# Designing a minibinder for a GntR-family regulator

Our target is a GntR-family transcriptional regulator from Bacilli.

Target sequence: MSEMFNQREPVYLQVVRNFKEKVASGELQPGEEMPSRRELANTLGINPNTVQRAFKRMEEENLLYTEGNMPSRVTEDQSILGQVRSELMLDAVEHFIAAVKPIGVTLKEIQDKVEEQYLLEASQNGGDNE

Starting binder: MPGVDISGLDEFEKKLAEDYYKEMEKLMEEGLKKPDFTLDEFLDIDDKVMKKVKKKYKEELKSEENKNKLDDVAPLVFAYFEKIFDKYKEELAQ

Predicted complex (target, then binder):
């Protein structure tokens, strides 16, 4: 079993989330061809039927499209891609707020700390002096 | 196997499909009697069937010729039972 999957959530939803993360980061490009159901199942070490269910969910959300018997491709719809980015950010913020609110931090403390940490990590990873 | 097209399968593939179908049918029968049979439980049943059939044919599946055949056949059987599961969920919603 791949170390990517936790046991608290259905695996097929974790596959969908991983796909959304890759799309948002640009690792998967609009219009990019997806691996087959069997290829992805082998790569992830999971049941191909679980991958098929994940693909079904992604098609229902219009994240993938399929033309005839061709392999599925990442959506090229920029509105949908923007929604994926917004969804991932909102989910992260909600998780963060749930974690810190019991500690009693103020909104200003949160804002200050997030800014400080974001800028610190950006300077470590994003130097343009090449 | 009603609803499963096996016409293009070789003899080993047909054997895999038949065993997969039989195990799915057995476990699905118990699940469909429940008042709240979930998608997660349906997928867990499929995982159990996949593991059981894979274990039964472990030696045959080692060969290069056969290694992918269970993964190729199981989705055909799964699709049939997925339709049954979806119909069950629709009927509960009424």
């Amino acid at each position: 079993m791949s170390e990517m999957f936790n046991q608290r959530e259905p695996v097929y939803l974790q596959v969908v989330r991983n796909f959304k993360e890759k799309v948002a980061s640009g690792e998967l490009q609009p219009g990019e061809e997806m691996p087959s159901r069997r290829e992805l199942a082998n790569t992830l070490g999971i049941n191909p039927n679980t991958v098929q269910r994940a693909f079904k969910r992604m098609e229902e959300e219009n994240l993938l499209y399929t033309e005839g018997n061709m392999p599925s491709r990442v959506t090229e719809d920029q509105s949908i891609l923007g929604q994926v980015r917004s969804e991932l950010m909102l989910d992260a913020v909600e998780h963060f707020i749930a974690a810190v609110k019991p500690i009693g931090v103020t909104l200003k403390e949160i804002q200050d700390k997030v800014e400080e940490q974001y800028l610190l990590e950006a300077s470590q990873n994003g130097g343009d002096n090449e | 196997m009603p609803g499963v097209d096996i016409s293009g399968l070789d003899e080993f593939e047909k054997k895999l499909a038949e065993d997969y179908y039989k195990e799915m049918e057995k476990l699905m029968e118990e699940g469909l009697k429940k008042p709240d049979f979930t998608l997660d439980e349906f997928l867990d049943i499929d995982d159990k069937v996949m593991k059981k059939v894979k274990k039964k044919y472990k030696e045959e599946l080692k060969s290069e010729e056969n290694k992918n055949k269970l993964d190729d056949v199981a989705p055909l059987v799964f699709a049939y039972f997925e339709k049954i599961f979806d119909k069950y969920k629709e009927e509960l919603a009424q």

Every structure and binding outcome here is a computer prediction, not a measurement.

## A74Y and P75N

Against the starting design, our first incumbent, A74Y with P75N is predicted to bind far worse. In the binder's third helix, A74 grazes target N49 and P75 rests against target R37. The mutant has no reliable placement. Tyrosine may be too bulky here, but we cannot separate the mutations.

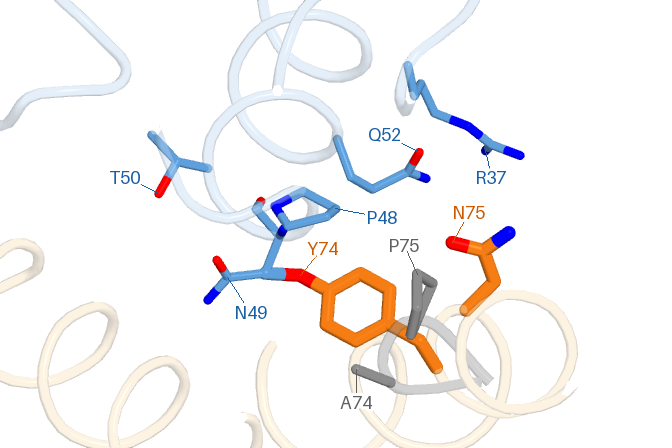
A74Y and P75N near target R37, P48 and N49, with old side chains gray, new ones orange and target residues blue. Throughout, dashed lines are the polar contacts of just the one model drawn; the description keeps to bonds found in a majority of the models.

## N68E and P75E

Make N68E and P75E, and predicted recognition improves greatly. Uncharged contacts with target R38 and R37, respectively, give way to salt bridges from both glutamates to R38. Complementing that arginine's charge plausibly helps, as might removing a helical proline. We keep both in our new incumbent.

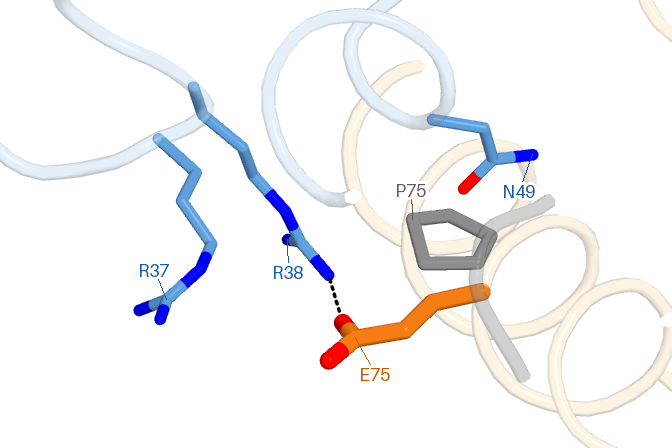
P75E with target R37, R38 and N49.

## L43V and F78V

The predicted effect of L43V with F78V is strongly unfavorable. From helix 2, L43 nestles against target Y12, T50 and R53, while F78 in helix 3 covers target N49. No convincing complex emerges, perhaps because valine is too short at one site or both.

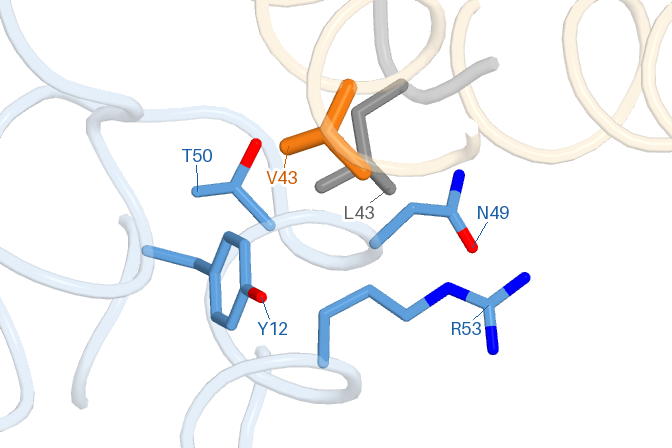
L43V beside target Y12, T50 and R53.

## M50F

Compared with the incumbent, M50F is predicted to bind worse. The methionine only brushes target N47, whereas the ring lies against N47 and P48. But binder L39 loses target Y12, L43 loses T50, and E82 loses its salt bridge to R53. Those losses may outweigh the local gain.

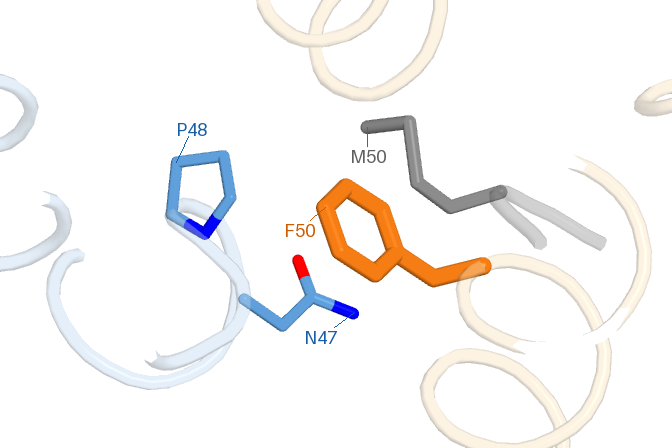
M50F with target N47 and P48.

## D71N

With D71N, predicted recognition stays about the same. Either side chain leans on target R38, suggesting that this contact does not need a charge. The incumbent stays.

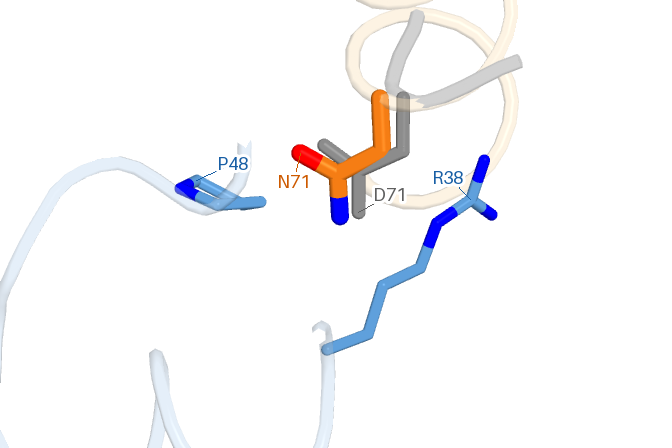
D71N near target R38 and P48.

## D47G

For D47G, the expected effect is severely unfavorable. The binder's aspartate hydrogen-bonds to target N47, and with glycine the model cannot settle on a complex. Glycine removes that bonding group and may also loosen helix 2.

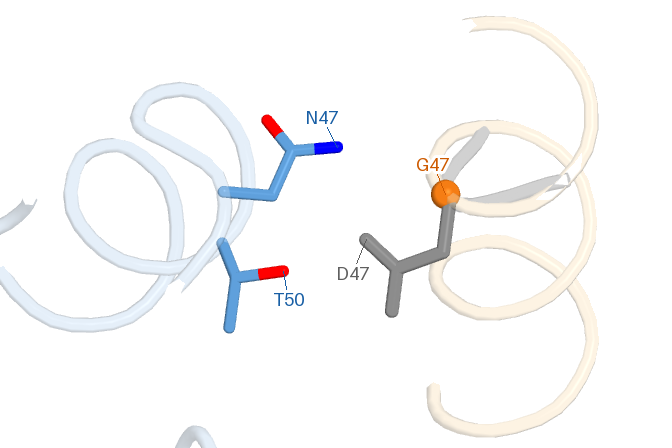
D47G, overlaid on the incumbent's pose, with target N47 and T50.

## L39R and D71Q

L39R with D71Q comes out far worse than the incumbent in prediction. Binder L39 sits against target Y12 and R53, and D71 against R38. The mutant's placement is uncertain. An arginine facing R53 could be repelled, though glutamine may contribute too.

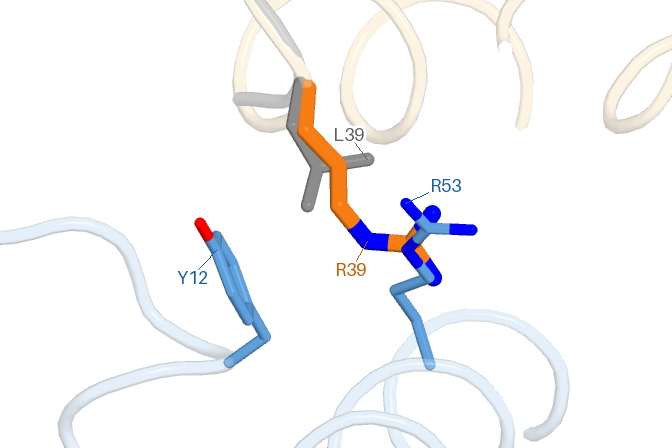
L39R, overlaid on the incumbent's pose, with target Y12 and R53.

## Y20Q and E75L

Introduce Y20Q and E75L, and modelled recognition deteriorates. Position 20, in helix 1, skims target N49 either way. Leucine 75 trades the salt bridge with target R38 for contact with Q52. Binder D71 picks up a bridge to R38, but apparently that does not compensate.

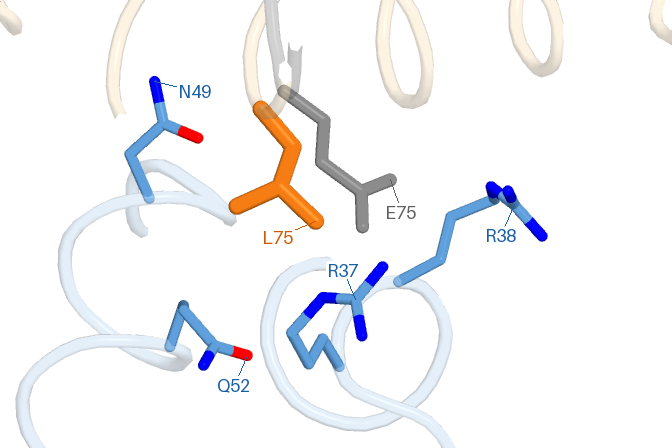
E75L among target R37, R38, N49 and Q52.

## D40G and E82D

D40G with E82D has a strongly unfavorable predicted effect. Binder D40 lies against target P10, and E82 forms salt bridges with R53 and K56. We get no trustworthy complex. Aspartate keeps the charge but shortens the reach, and glycine may weaken the helix, so either could matter.

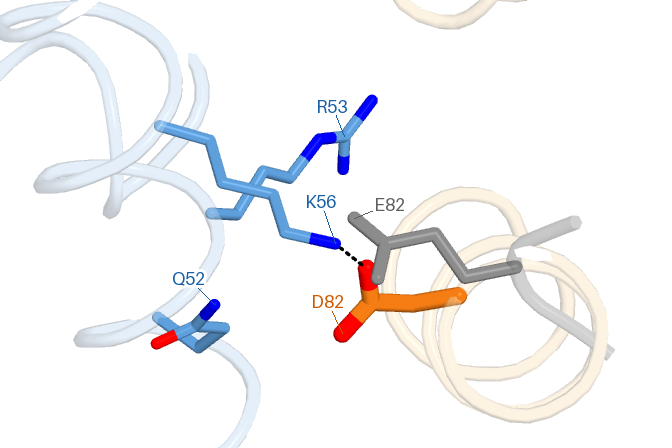
E82D with target Q52, R53 and K56.

## E75D and F78N

Next to the incumbent, E75D with F78N is computed to bind far worse. Binder E75 pairs with target R38, F78 covers N49, and the mutant finds no dependable fit. A shorter acid, the missing ring, or both could be responsible.

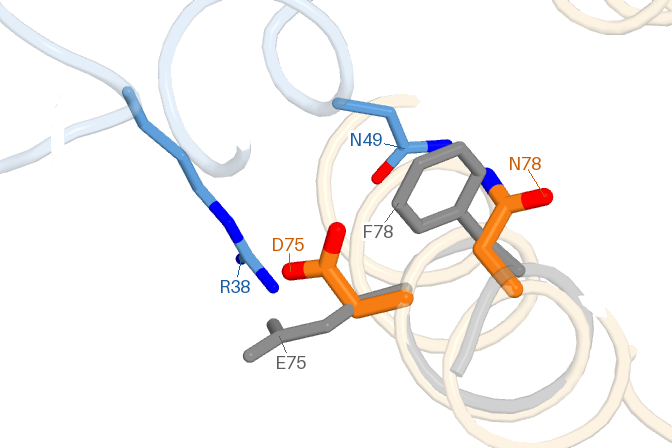
E75D and F78N, overlaid on the incumbent's pose, with target R38 and N49.

## D40A and L43M

If we make D40A and L43M, expected recognition falls sharply. The original residues meet target P10 and the patch of Y12, T50 and R53, respectively. With no credible complex for the mutant, we cannot say which contact suffers.

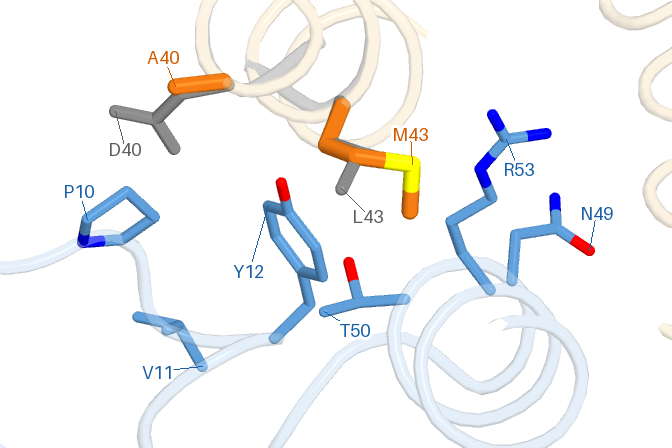
D40A and L43M, overlaid on the incumbent's pose, near target P10, Y12 and R53.

## E68W and D72E

The forecast for E68W with D72E is heavily unfavorable. Both original acids form salt bridges with target R38, and the mutant cannot be placed with confidence. Tryptophan removes a charge and glutamate extends the other, which may disrupt the cluster around that arginine.

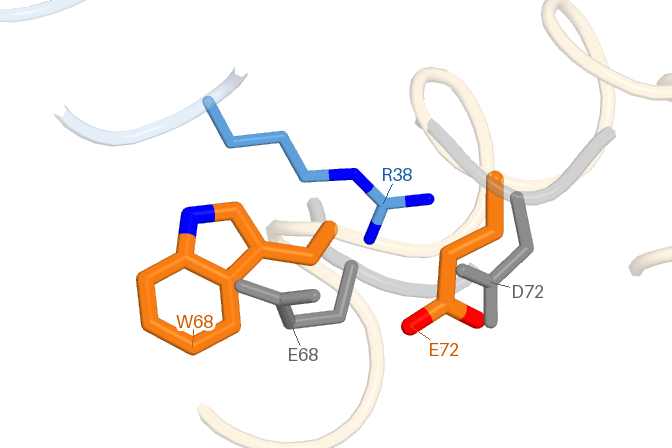
E68W and D72E, overlaid on the incumbent's pose, with target R38.

## L39G

Relative to the incumbent, L39G is predicted to bind far worse, with no well-defined complex. This lone mutation strips away the side chain touching target Y12 and R53. We can infer that leucine supplies needed hydrophobic surface, helix stability, or both.

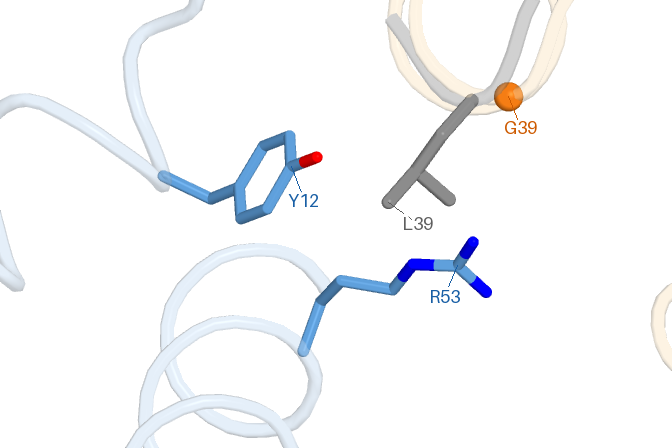
L39G beside target Y12 and R53.

## D44M

Make D44M, and predicted recognition improves. Neither residue at this helix 2 position holds a lasting contact with the target, so the contacts do not explain the gain. M44 joins E68 and E75 in the new incumbent.

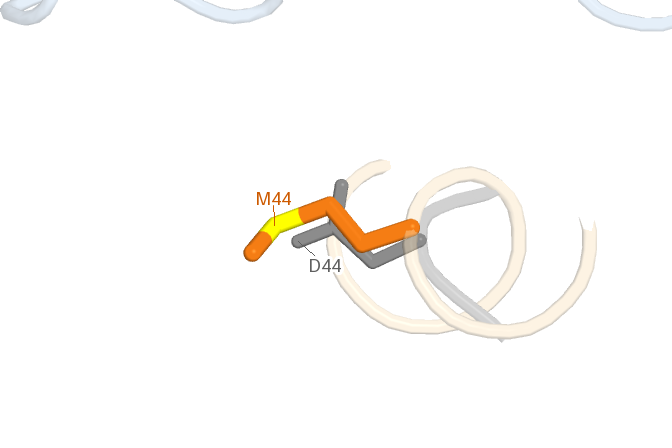
D44M, with no target residue close enough to draw.

## D47Q and D86S

The computed effect of D47Q with D86S is strongly unfavorable. In the incumbent, D47 hydrogen-bonds to target N47, and D86 bridges to R53 and K56. The mutant has no reliable pose, possibly from losing either acid or both.

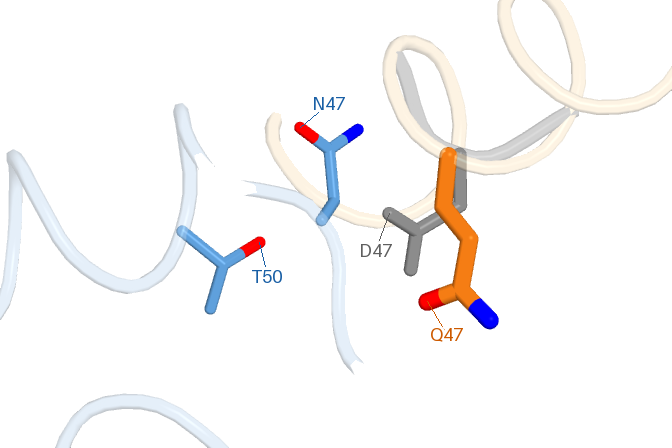
D47Q, overlaid on the incumbent's pose, with target N47 and T50.

## D47H and D72E

Against the incumbent, D47H with D72E is predicted to bind far worse. The hydrogen bond from position 47 to target N47 and the salt bridge from position 72 to R38 both fade to glancing contacts. Binder E75 also loses its bridge to R38, although D71 gains one. Precise geometry seems to matter, beyond charge alone.

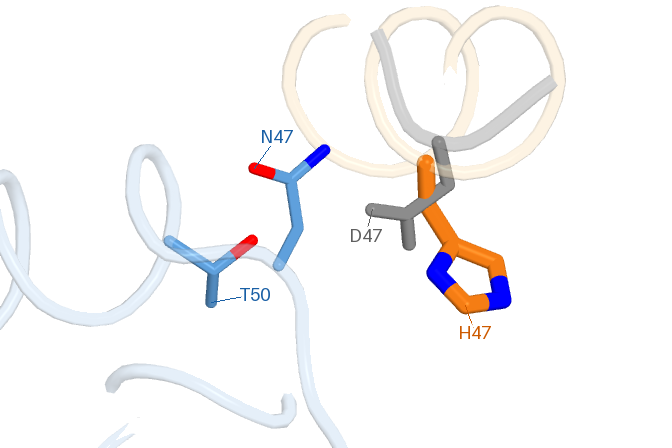
D47H with target N47 and T50.

## A74D

With A74D, expected recognition deteriorates badly, and the complex becomes uncertain. Alanine only just reaches target N49. A larger, charged side chain may not fit this space, a reading consistent with the earlier mutant containing A74Y.

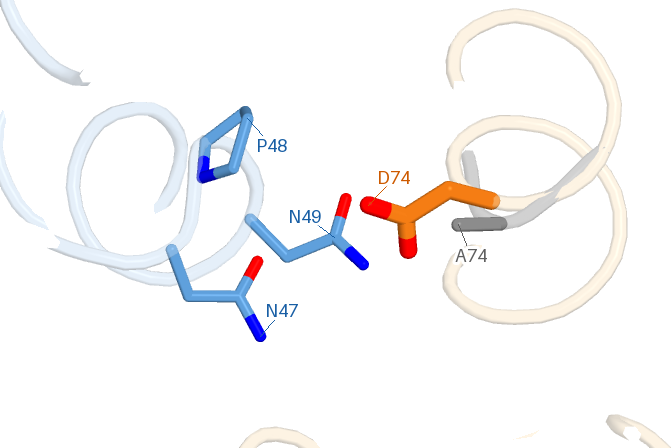
A74D, overlaid on the incumbent's pose, with target N47, P48 and N49.

## D72W and E75D

For D72W with E75D, the predicted effect is very unfavorable. In this incumbent, D72 bridges to target R38, and E75 to both R37 and R38. No convincing pose remains, plausibly because one acid is gone and the other shortened.

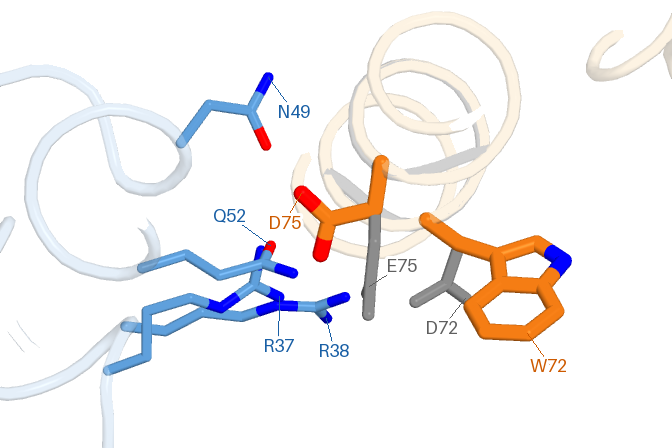
D72W and E75D, overlaid on the incumbent's pose, near target R37 and R38.

## L43M and M50F

Compared with the incumbent, L43M with M50F is predicted to bind better, and we keep both. Methionine 43 preserves contact with target Y12 and R53. Position 50 goes from grazing target N47 to lying across I46, N47 and P48. Binder D40 gains a hydrogen bond to Y12, and M44 reaches E9 and P10, although L39 loses Y12.

Both mutations appeared in losing mutants before M44 was present. Their value seems to depend on their neighbors, and neither can take sole credit.

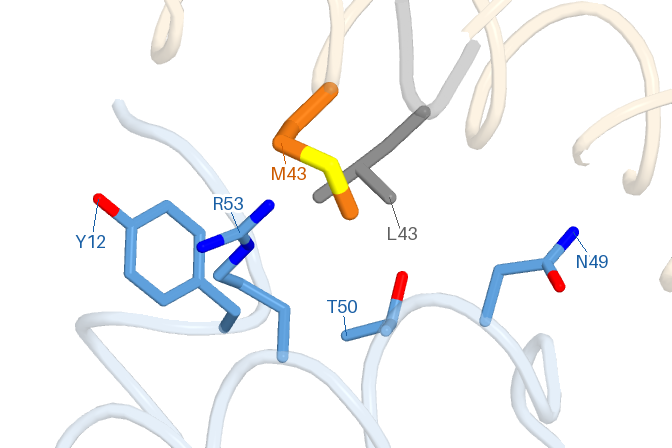
L43M beside target Y12, T50 and R53.

## What this target wants

The best design carries L43M, D44M, M50F, N68E and P75E. It has a confidently modelled interface and is predicted to bind far better than the start.

Final binder: MPGVDISGLDEFEKKLAEDYYKEMEKLMEEGLKKPDFTLDEFMMIDDKVFKKVKKKYKEELKSEENKEKLDDVAELVFAYFEKIFDKYKEELAQ

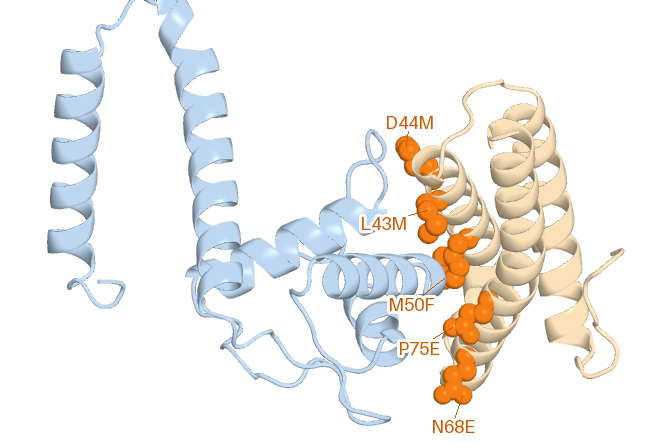
The final complex, target pale blue and binder pale orange, with changed side chains as orange spheres.

Along binder helix 2, the predictions favor substantial hydrophobic side chains: L39 and M43 at the target's Y12 and R53 patch, M44 against its R8 to P10 loop, and, in this combination, F50 over I46 to P48. Between them, binder D40 hydrogen-bonds to target Y12, D46 to N47 and N49, and D47 to N47 and T50. Every mutant replacing D47 fares far worse.

Along helix 3, they favor acids of suitable length facing arginines: D72 and E75 at target R38, and E82 at R53. E68 arrives with a large gain but shows no steady contact in the final model, and position 71 tolerates a neutral amide. Beside target N49, they favor a small A74 and an aromatic F78.

They disfavor glycine at 39 or 47 and aspartate at 74. With less certainty, since the evidence comes from paired mutations, they also argue against shrinking 43 or 78, placing a positive charge at 39, and resizing the acids at 72, 75 and 82.